Interviewer: What surface does this nanobody cover on its target, a Sel1 repeat family protein from a Verrucomicrobiales bacterium? Here are the sequences.

Target: MLGWMYENGRGVKQNFALAAEWYRRAALQGLSVGQISLGLFYFHGAGVEKDPVKAYKWLLLSAGNGHEKAAKYCEEIARELTPAQVEVAREQAARFEAKPTLQVKPVHSGG

Starting binder: QVQLVESGGGLVQPGRSLRLSCAASGYTIADDVVAWYRQAPGKQRELVASILPLGFMVYADSVKGRFTISRDNGKNTVYLQMNSLKPEDTAVYYCNVGLGAYWGQGTQVTVSS

Modelled complex:
Amino acid sequence: MLGWMYENGRGVKQNFALAAEWYRRAALQGLSVGQISLGLFYFHGAGVEKDPVKAYKWLLLSAGNGHEKAAKYCEEIARELTPAQVEVAREQAARFEAKPTLQVKPVHSGG
Amino acid sequence: QVQLVESGGGLVQPGRSLRLSCAASGYTIADDVVAWYRQAPGKQRELVASILPLGFMVYADSVKGRFTISRDNGKNTVYLQMNSLKPEDTAVYYCNVGLGAYWGQGTQVTVSS
Repeated sequence: MLGWMYENGRGVKQNFALAAEWYRRAALQGLSVGQISLGLFYFHGAGVEKDPVKAYKWLLLSAGNGHEKAAKYCEEIARELTPAQVEVAREQAARFEAKPTLQVKPVHSGG
Repeated sequence: QVQLVESGGGLVQPGRSLRLSCAASGYTIADDVVAWYRQAPGKQRELVASILPLGFMVYADSVKGRFTISRDNGKNTVYLQMNSLKPEDTAVYYCNVGLGAYWGQGTQVTVSS
């Protein structure tokens, strides 16, 4: 099972898709590690369609939640975005609110 | 001052193998994104392989099953094992850490009869 998943993109994409769903849940709860991981998945097109604007959005959120490497990654990704794309991602990040009534508090209370 | 020193490139015949190494100093690679990129003449630089947080490994479709990225945290070194080399693998290979923050100078790989 794991062997065929890494051997071709079909199996690897399925494994990455499951990981992306787990990171999305963590990211929506405001967990900085989930946010940076999801951002990197969007940057690479791993388990999701490549989307540098969404990558930047999630990395901005991770940096705002204290992930030290996320701020540096934001600097690197921003070089590949137009000013309009940066503005879209910043607006999306500013509109984001963790869903504190769902799973955020039991898993990550200080985030 | 971060330094990335690549080695292991060269001229080889099709079907042969090479191992690229990238030794990092001034920067700990264990908790970061590490990657190999390549750039062929007249083409844009492209991702070859990357190790993401939590150990996920991403490969370009053209190298899957032939190339393996790895790292040795004790030596602070990233590797690219390149098997079954083809002429289209000819390029300058660059080590990258920190999602573009730091780059090596590149090592030439030439696959030719």

Designer: It covers a mostly helical face, with the target's Phe16, Tyr23, Leu40, Phe41, Phe43, Tyr73 and Ile77 alongside charged Lys69 and Glu76. Numbering is sequential along each chain, not by antibody convention. All structures and outcomes here are computed, and none is measured.

Interviewer: Does phenylalanine in place of Leu54, with tyrosine in place of Gly98, make this a better binder?

Designer: The binder's Leu54, in CDR2, rests on target Tyr23, while Gly98, in CDR3, grazes target Tyr73 and Glu76. The pair is predicted to make it worse. Phe54 adds target Trp4, and Tyr98 lies against target Lys69 and Tyr73, so the contacts don't explain the loss. The parent sequence, meaning the best design so far, stays unchanged.

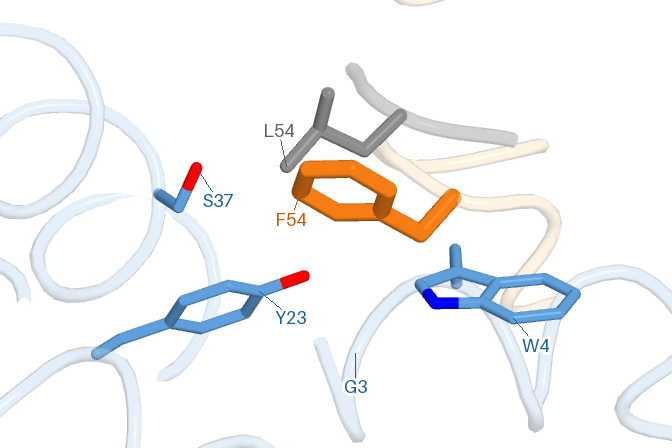
Phenylalanine in place of Leu54 near target Trp4 and Tyr23, with the old side chain gray, the new orange and target residues blue. In every panel, a dashed line is a polar contact in that particular model; some don't hold up in repeat predictions, and the text doesn't count them.

Interviewer: So if I introduce tryptophan in place of Met57, does binding go down?

Designer: That CDR2 methionine only brushes target Phe16, and predicted binding holds steady. Tryptophan makes the same faint contact, so its ring probably goes unused.

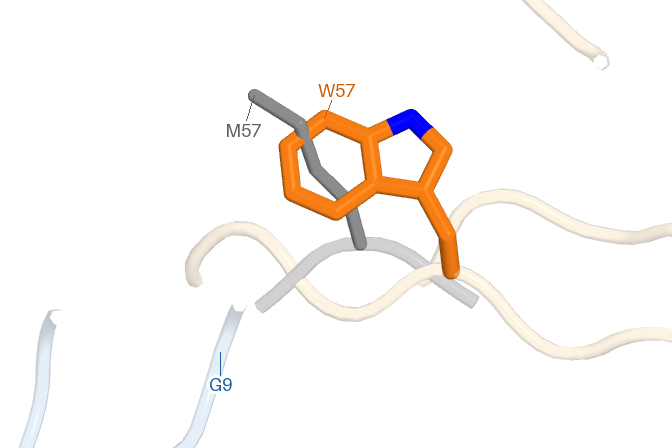
Tryptophan in place of Met57, near target Gly9.

Interviewer: Is binding impaired by leucine in place of Val33 plus tyrosine in place of Leu99?

Designer: Val33, in CDR1, touches target Leu40 and Tyr73, its backbone hydrogen-bonding to the latter. Leu99, in CDR3, nestles among target Leu40, Phe43, Tyr73 and Ile77. Predicted binding is severely impaired, and no reliable pose emerges. Crowding is plausible, but neither mutation can be singled out.

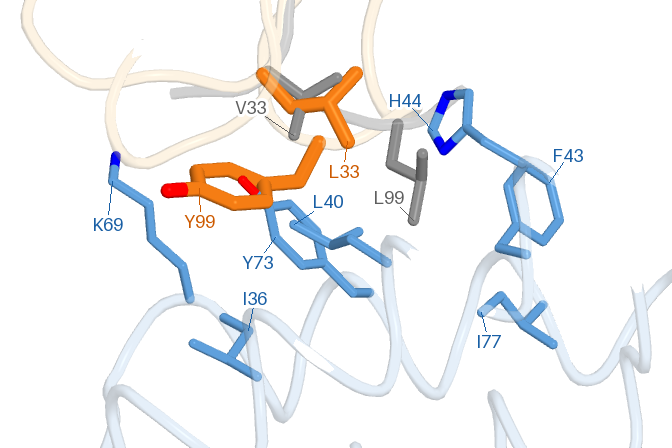
Leucine in place of Val33 and tyrosine in place of Leu99, overlaid on the parent's pose near target Leu40, Phe43 and Tyr73.

Interviewer: What's your verdict on arginine in place of Met57: a help, a hindrance, or neither?

Designer: This is again the methionine skimming target Phe16, and the prediction is neither, really. Arginine skims it too. With tryptophan also neutral, this side chain seems to matter little.

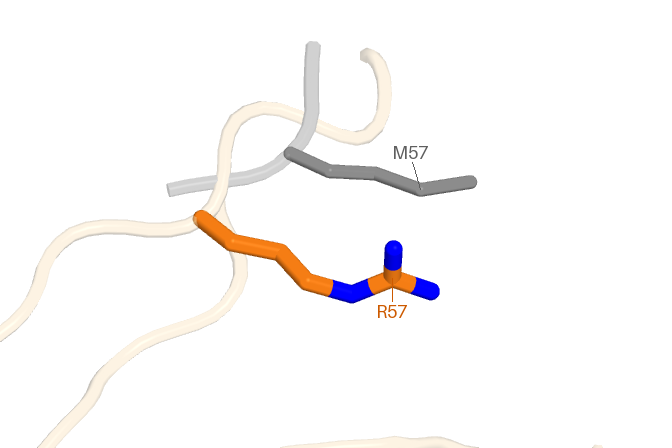
Arginine in place of the binder's Met57.

Interviewer: Do aspartate in place of Thr28 and glutamine in place of Phe56 make a better binder?

Designer: Thr28, in CDR1, has no lasting contact, while Phe56, in CDR2, lies against target Phe16, Ala19, Tyr23 and Phe41. Predicted binding is no different. Asp28 just reaches target Lys69. Gln56 keeps Phe16 and Phe41 and hydrogen-bonds to Tyr23, perhaps making up for the lost ring.

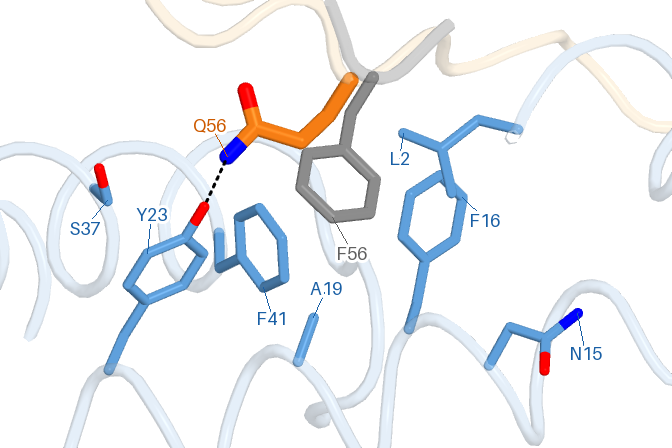
Glutamine in place of Phe56, near target Phe16, Tyr23 and Phe41.

Interviewer: If I introduce glutamate in place of Asp31 and leucine in place of Pro53, does binding go down?

Designer: Asp31, in CDR1, grazes target Lys69, and Pro53, in CDR2, sits on target Leu40. Predicted binding goes up, so both mutations enter the parent sequence. Glu31 still only grazes Lys69, whereas Leu53 spans target Ile36, Leu40, Lys69 and Tyr73. That broader packing may explain the gain, though this round doesn't separate the two.

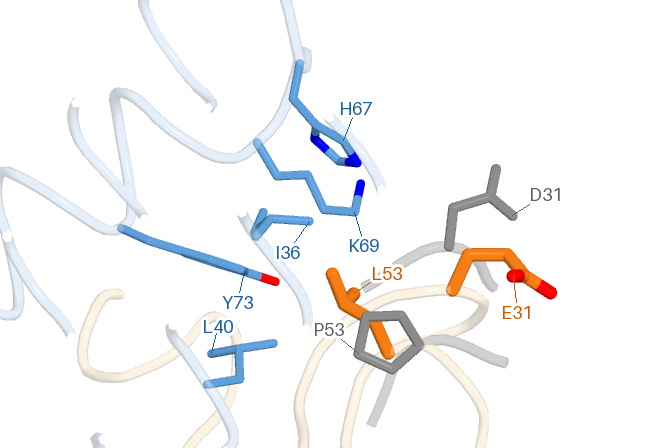
Glutamate in place of Asp31 and leucine in place of Pro53, near target Ile36, Leu40, Lys69 and Tyr73.

Interviewer: Is binding impaired by serine in place of Thr28?

Designer: Thr28 has no steady partner on the target, and modelled binding is preserved. Serine finds none either, so the missing methyl group seems dispensable.

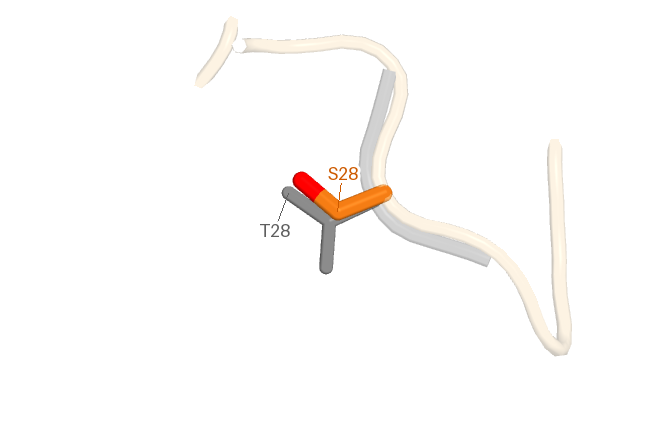
Serine in place of the binder's Thr28.

Interviewer: Is threonine in place of Leu53 a help, a hindrance, or neither?

Designer: Leu53 covers target Ile36, Leu40, Lys69 and Tyr73, yet the prediction is neither. Threonine retains Leu40 and Tyr73, which may be enough. The parent sequence keeps leucine.

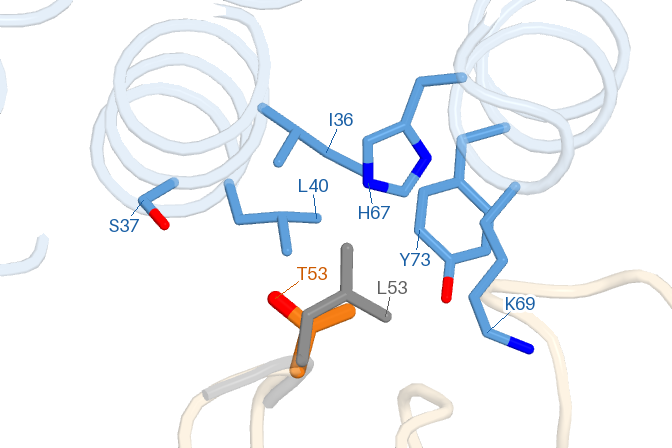
Threonine in place of Leu53, near target Ile36, Leu40 and Tyr73.

Interviewer: Does arginine in place of Ser50 improve the binder?

Designer: Ser50, in CDR2, hardly reaches target His44. Binding is expected to be no different. Arginine leans on His44 and hydrogen-bonds to it, but the binder's Val33 loses target Leu40, possibly cancelling the benefit.

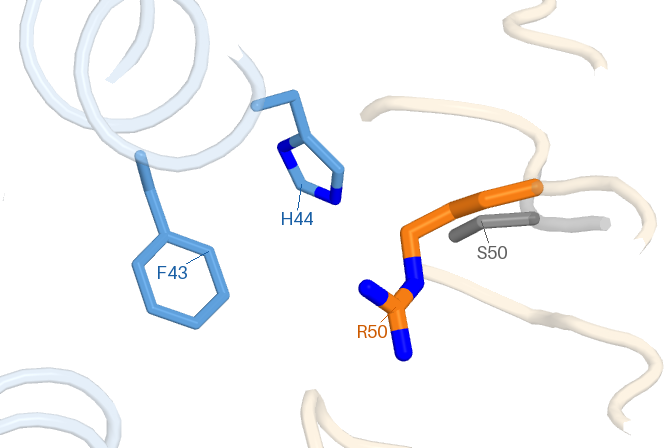
Arginine in place of Ser50, near target Phe43 and His44.

Interviewer: So if I put leucine in place of Gly100, does binding drop?

Designer: Gly100, in CDR3, brushes target Glu76 and Arg79. Predicted binding rises, and leucine joins the parent sequence. It settles against target Phe43 and Glu80, probably burying surface that glycine, with no side chain, leaves exposed.

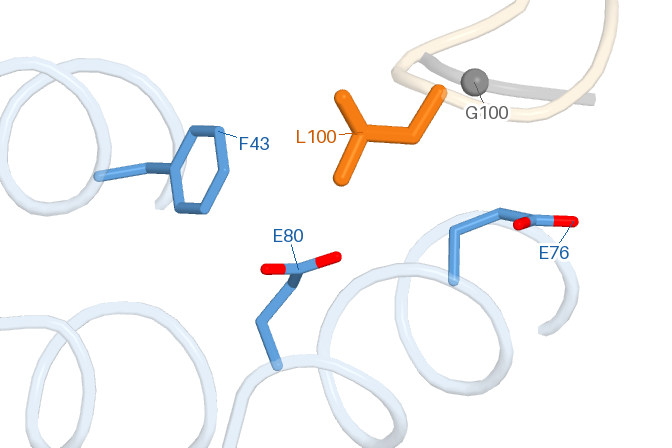
Leucine in place of Gly100, near target Phe43, Glu76 and Glu80.

Interviewer: Is binding impaired by glutamate in place of Phe56?

Designer: Phe56 now touches target Glu7, Phe16 and Phe41, with a backbone hydrogen bond to Glu7. Predicted binding is enhanced, and the mutation is carried forward. Glutamate keeps Phe16 and Phe41 and hydrogen-bonds to target Tyr23. Glutamine makes those contacts without a gain, so the charged group may be a better acceptor, although that round has a different parent and a second mutation.

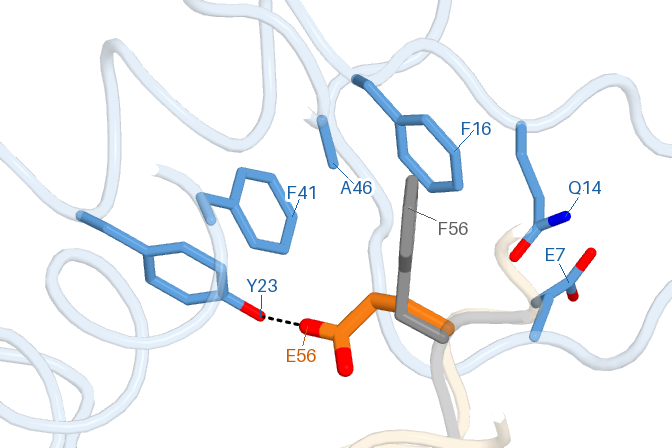
Glutamate in place of Phe56, near target Glu7, Phe16, Tyr23 and Phe41.

Interviewer: What's your verdict on histidine in place of Ser50 with tryptophan in place of Tyr102?

Designer: Ser50 lightly touches target His44, as CDR3's Tyr102 does target Lys72. The pair is a large predicted hindrance. His50 packs and hydrogen-bonds with His44, while Trp102 stays marginal. The binder's Asp32 gains a salt bridge to Lys72, and its Leu100 takes over target Glu76 from Ala101, but its framework Arg45 loses a salt bridge to target Glu80. That rearrangement may be the cost, and either mutation could cause it.

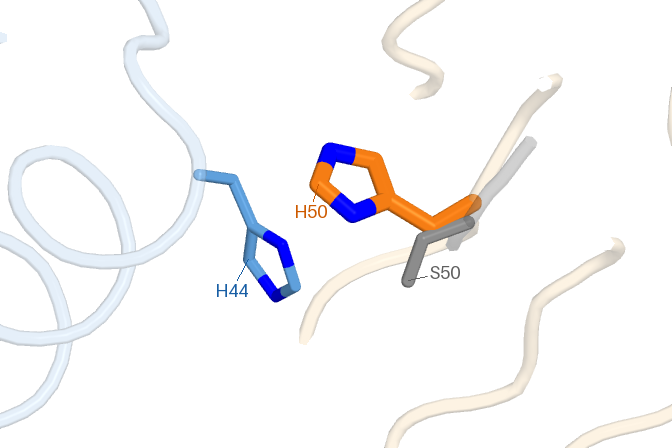
Histidine in place of Ser50, near target His44.

Interviewer: Do glutamate in place of Tyr27 and glutamine in place of Glu31 make a better binder?

Designer: In CDR1, Tyr27 has no stable contact and Glu31 skims target Lys69. Computed binding is no different. Neither replacement engages further, suggesting both positions are peripheral. Elsewhere, the binder's Val33 gains a backbone hydrogen bond to target Tyr73, and its Leu53 loses Lys69.

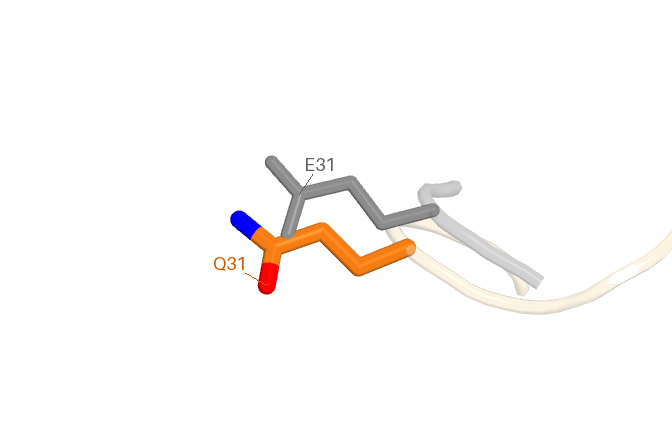
Glutamine in place of the binder's Glu31.

Interviewer: If I introduce leucine in place of Gly55, does binding go down?

Designer: Gly55, in CDR2, just reaches target Gln14. Predicted binding holds steady. Leucine meets target Trp4, which apparently offers little.

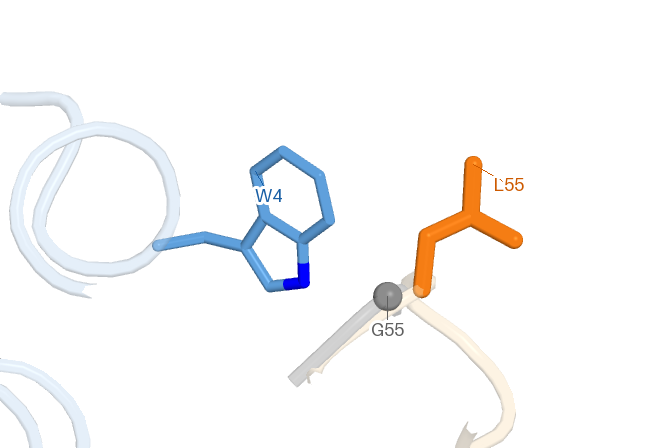
Leucine in place of Gly55, near target Trp4.

Interviewer: Is binding impaired by asparagine in place of Tyr27?

Designer: Tyr27 lacks a steady partner, and modelled binding is preserved, probably because asparagine lacks one too. Backbone hydrogen bonds appear from the binder's Glu31 and Val33 to target Lys69 and Tyr73, without evident benefit.

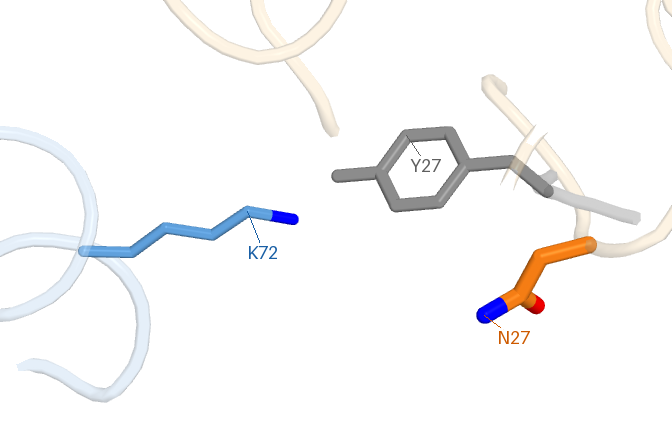
Asparagine in place of Tyr27, near target Lys72.

Interviewer: Would you call glutamate in place of Leu99 a help, a hindrance, or neither?

Designer: Leu99 sits among target Leu40, Phe43, Tyr73 and Ile77. The prediction is a major hindrance. The binder adopts a different pose, where Glu99 forms a salt bridge with target Arg24 and hydrogen bonds with target Tyr42, Lys57 and Trp58. The original hydrophobic patch probably cannot accommodate a buried charge.

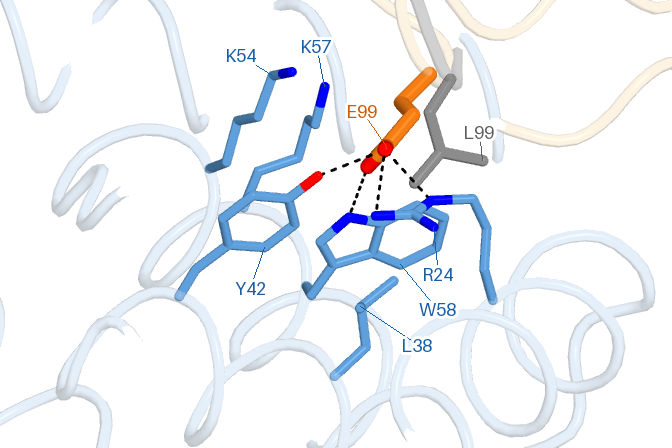
Glutamate in place of Leu99, with the parent overlaid on the variant's pose, near target Arg24, Tyr42 and Trp58.

Interviewer: Does alanine in place of Leu52, with glutamine in place of Glu56, improve the binder?

Designer: Leu52, in CDR2, rests on target Leu40 and Phe41, and Glu56 engages target Phe16, Tyr23 and Phe41. It's predicted to be far worse. Alanine scarcely reaches Leu40, and Gln56 trades Phe16 for target Glu7. The binder's Val58 and Leu100 pick up target Ala46 and Glu76, while its Arg45 loses the salt bridge. I suspect the lost leucine packing, but the mutations aren't separated.

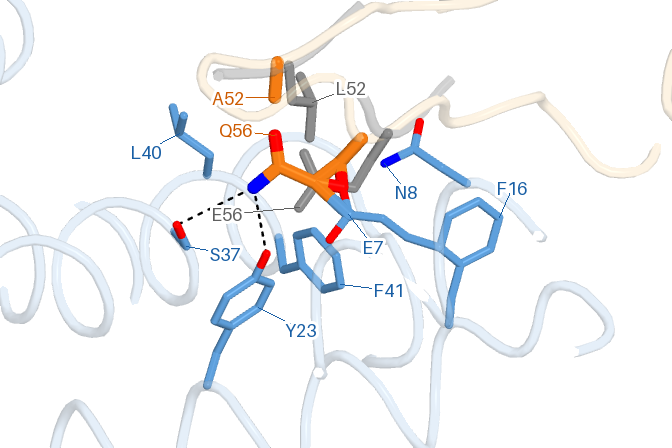
Alanine in place of Leu52 and glutamine in place of Glu56, near target Tyr23, Leu40 and Phe41.

Interviewer: So if I introduce only tyrosine in place of Leu99, does binding go down?

Designer: Leucine's partners are still target Leu40, Phe43, Tyr73 and Ile77. Yes, predicted binding drops sharply. Tyrosine exchanges Ile77 for target His44 and keeps the others, suggesting that a long, flat ring fits this patch poorly. That could also account for its earlier result alongside Leu33.

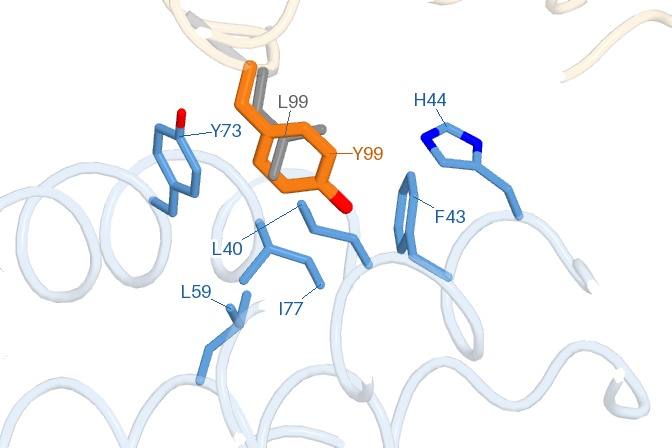
Tyrosine in place of Leu99, near target Leu40, Phe43, His44, Tyr73 and Ile77.

Interviewer: Is binding impaired by phenylalanine in place of Leu52 plus leucine in place of Gly98?

Designer: Leu52 lies on target Leu40 and Phe41, and Gly98 grazes target Tyr73 and Glu76. Yes, predicted binding is badly impaired, with no trustworthy pose to inspect. Both mutations add bulk, so either might crowd the interface.

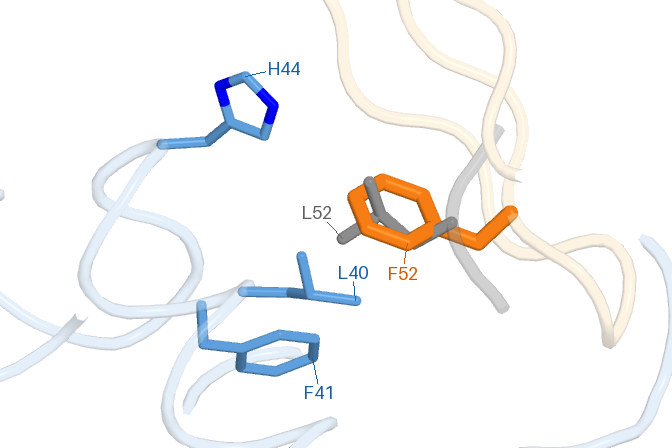
Phenylalanine in place of Leu52, overlaid on the parent's pose near target Leu40, Phe41 and His44.

Interviewer: Which design comes out best overall?

Designer: The one carrying Glu31, Leu53, Glu56 and Leu100. It's predicted to bind far better than the start, with a confidently modelled interface.

Final binder: QVQLVESGGGLVQPGRSLRLSCAASGYTIAEDVVAWYRQAPGKQRELVASILLLGEMVYADSVKGRFTISRDNGKNTVYLQMNSLKPEDTAVYYCNVGLLAYWGQGTQVTVSS

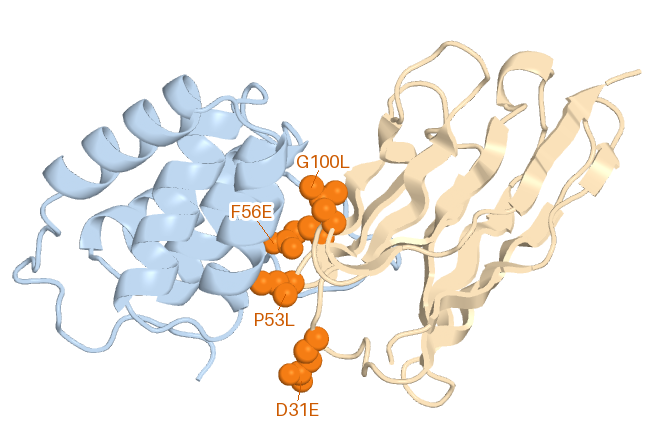
The final complex, with the target pale blue, the binder pale orange and side chains that differ from the start as orange spheres.

Interviewer: What does this target want from a binder?

Designer: The predictions favor aliphatic side chains over its hydrophobic center: the binder's Leu99 among target Leu40, Phe43, Tyr73 and Ile77, its Leu52 on target Leu40 and Phe41, and its Leu100 on target Phe43. The binder's Val33, with leucine or threonine at 53, adds cover for target Leu40 and Tyr73.

Around that center, the favored design has polar partners: binder Glu56 for target Tyr23, binder Asp32 for target Lys69 and Tyr73, and binder Arg45 for target Glu80. Binder positions 27, 28, 55 and 57 tolerate the replacements tried without gaining from them.

The predictions argue against glutamate or tyrosine at 99. Less certainly, because the evidence comes from paired mutations, they argue against resizing the binder's Leu52, enlarging its Gly98, combining His50 with Trp102, or disturbing the Arg45 salt bridge.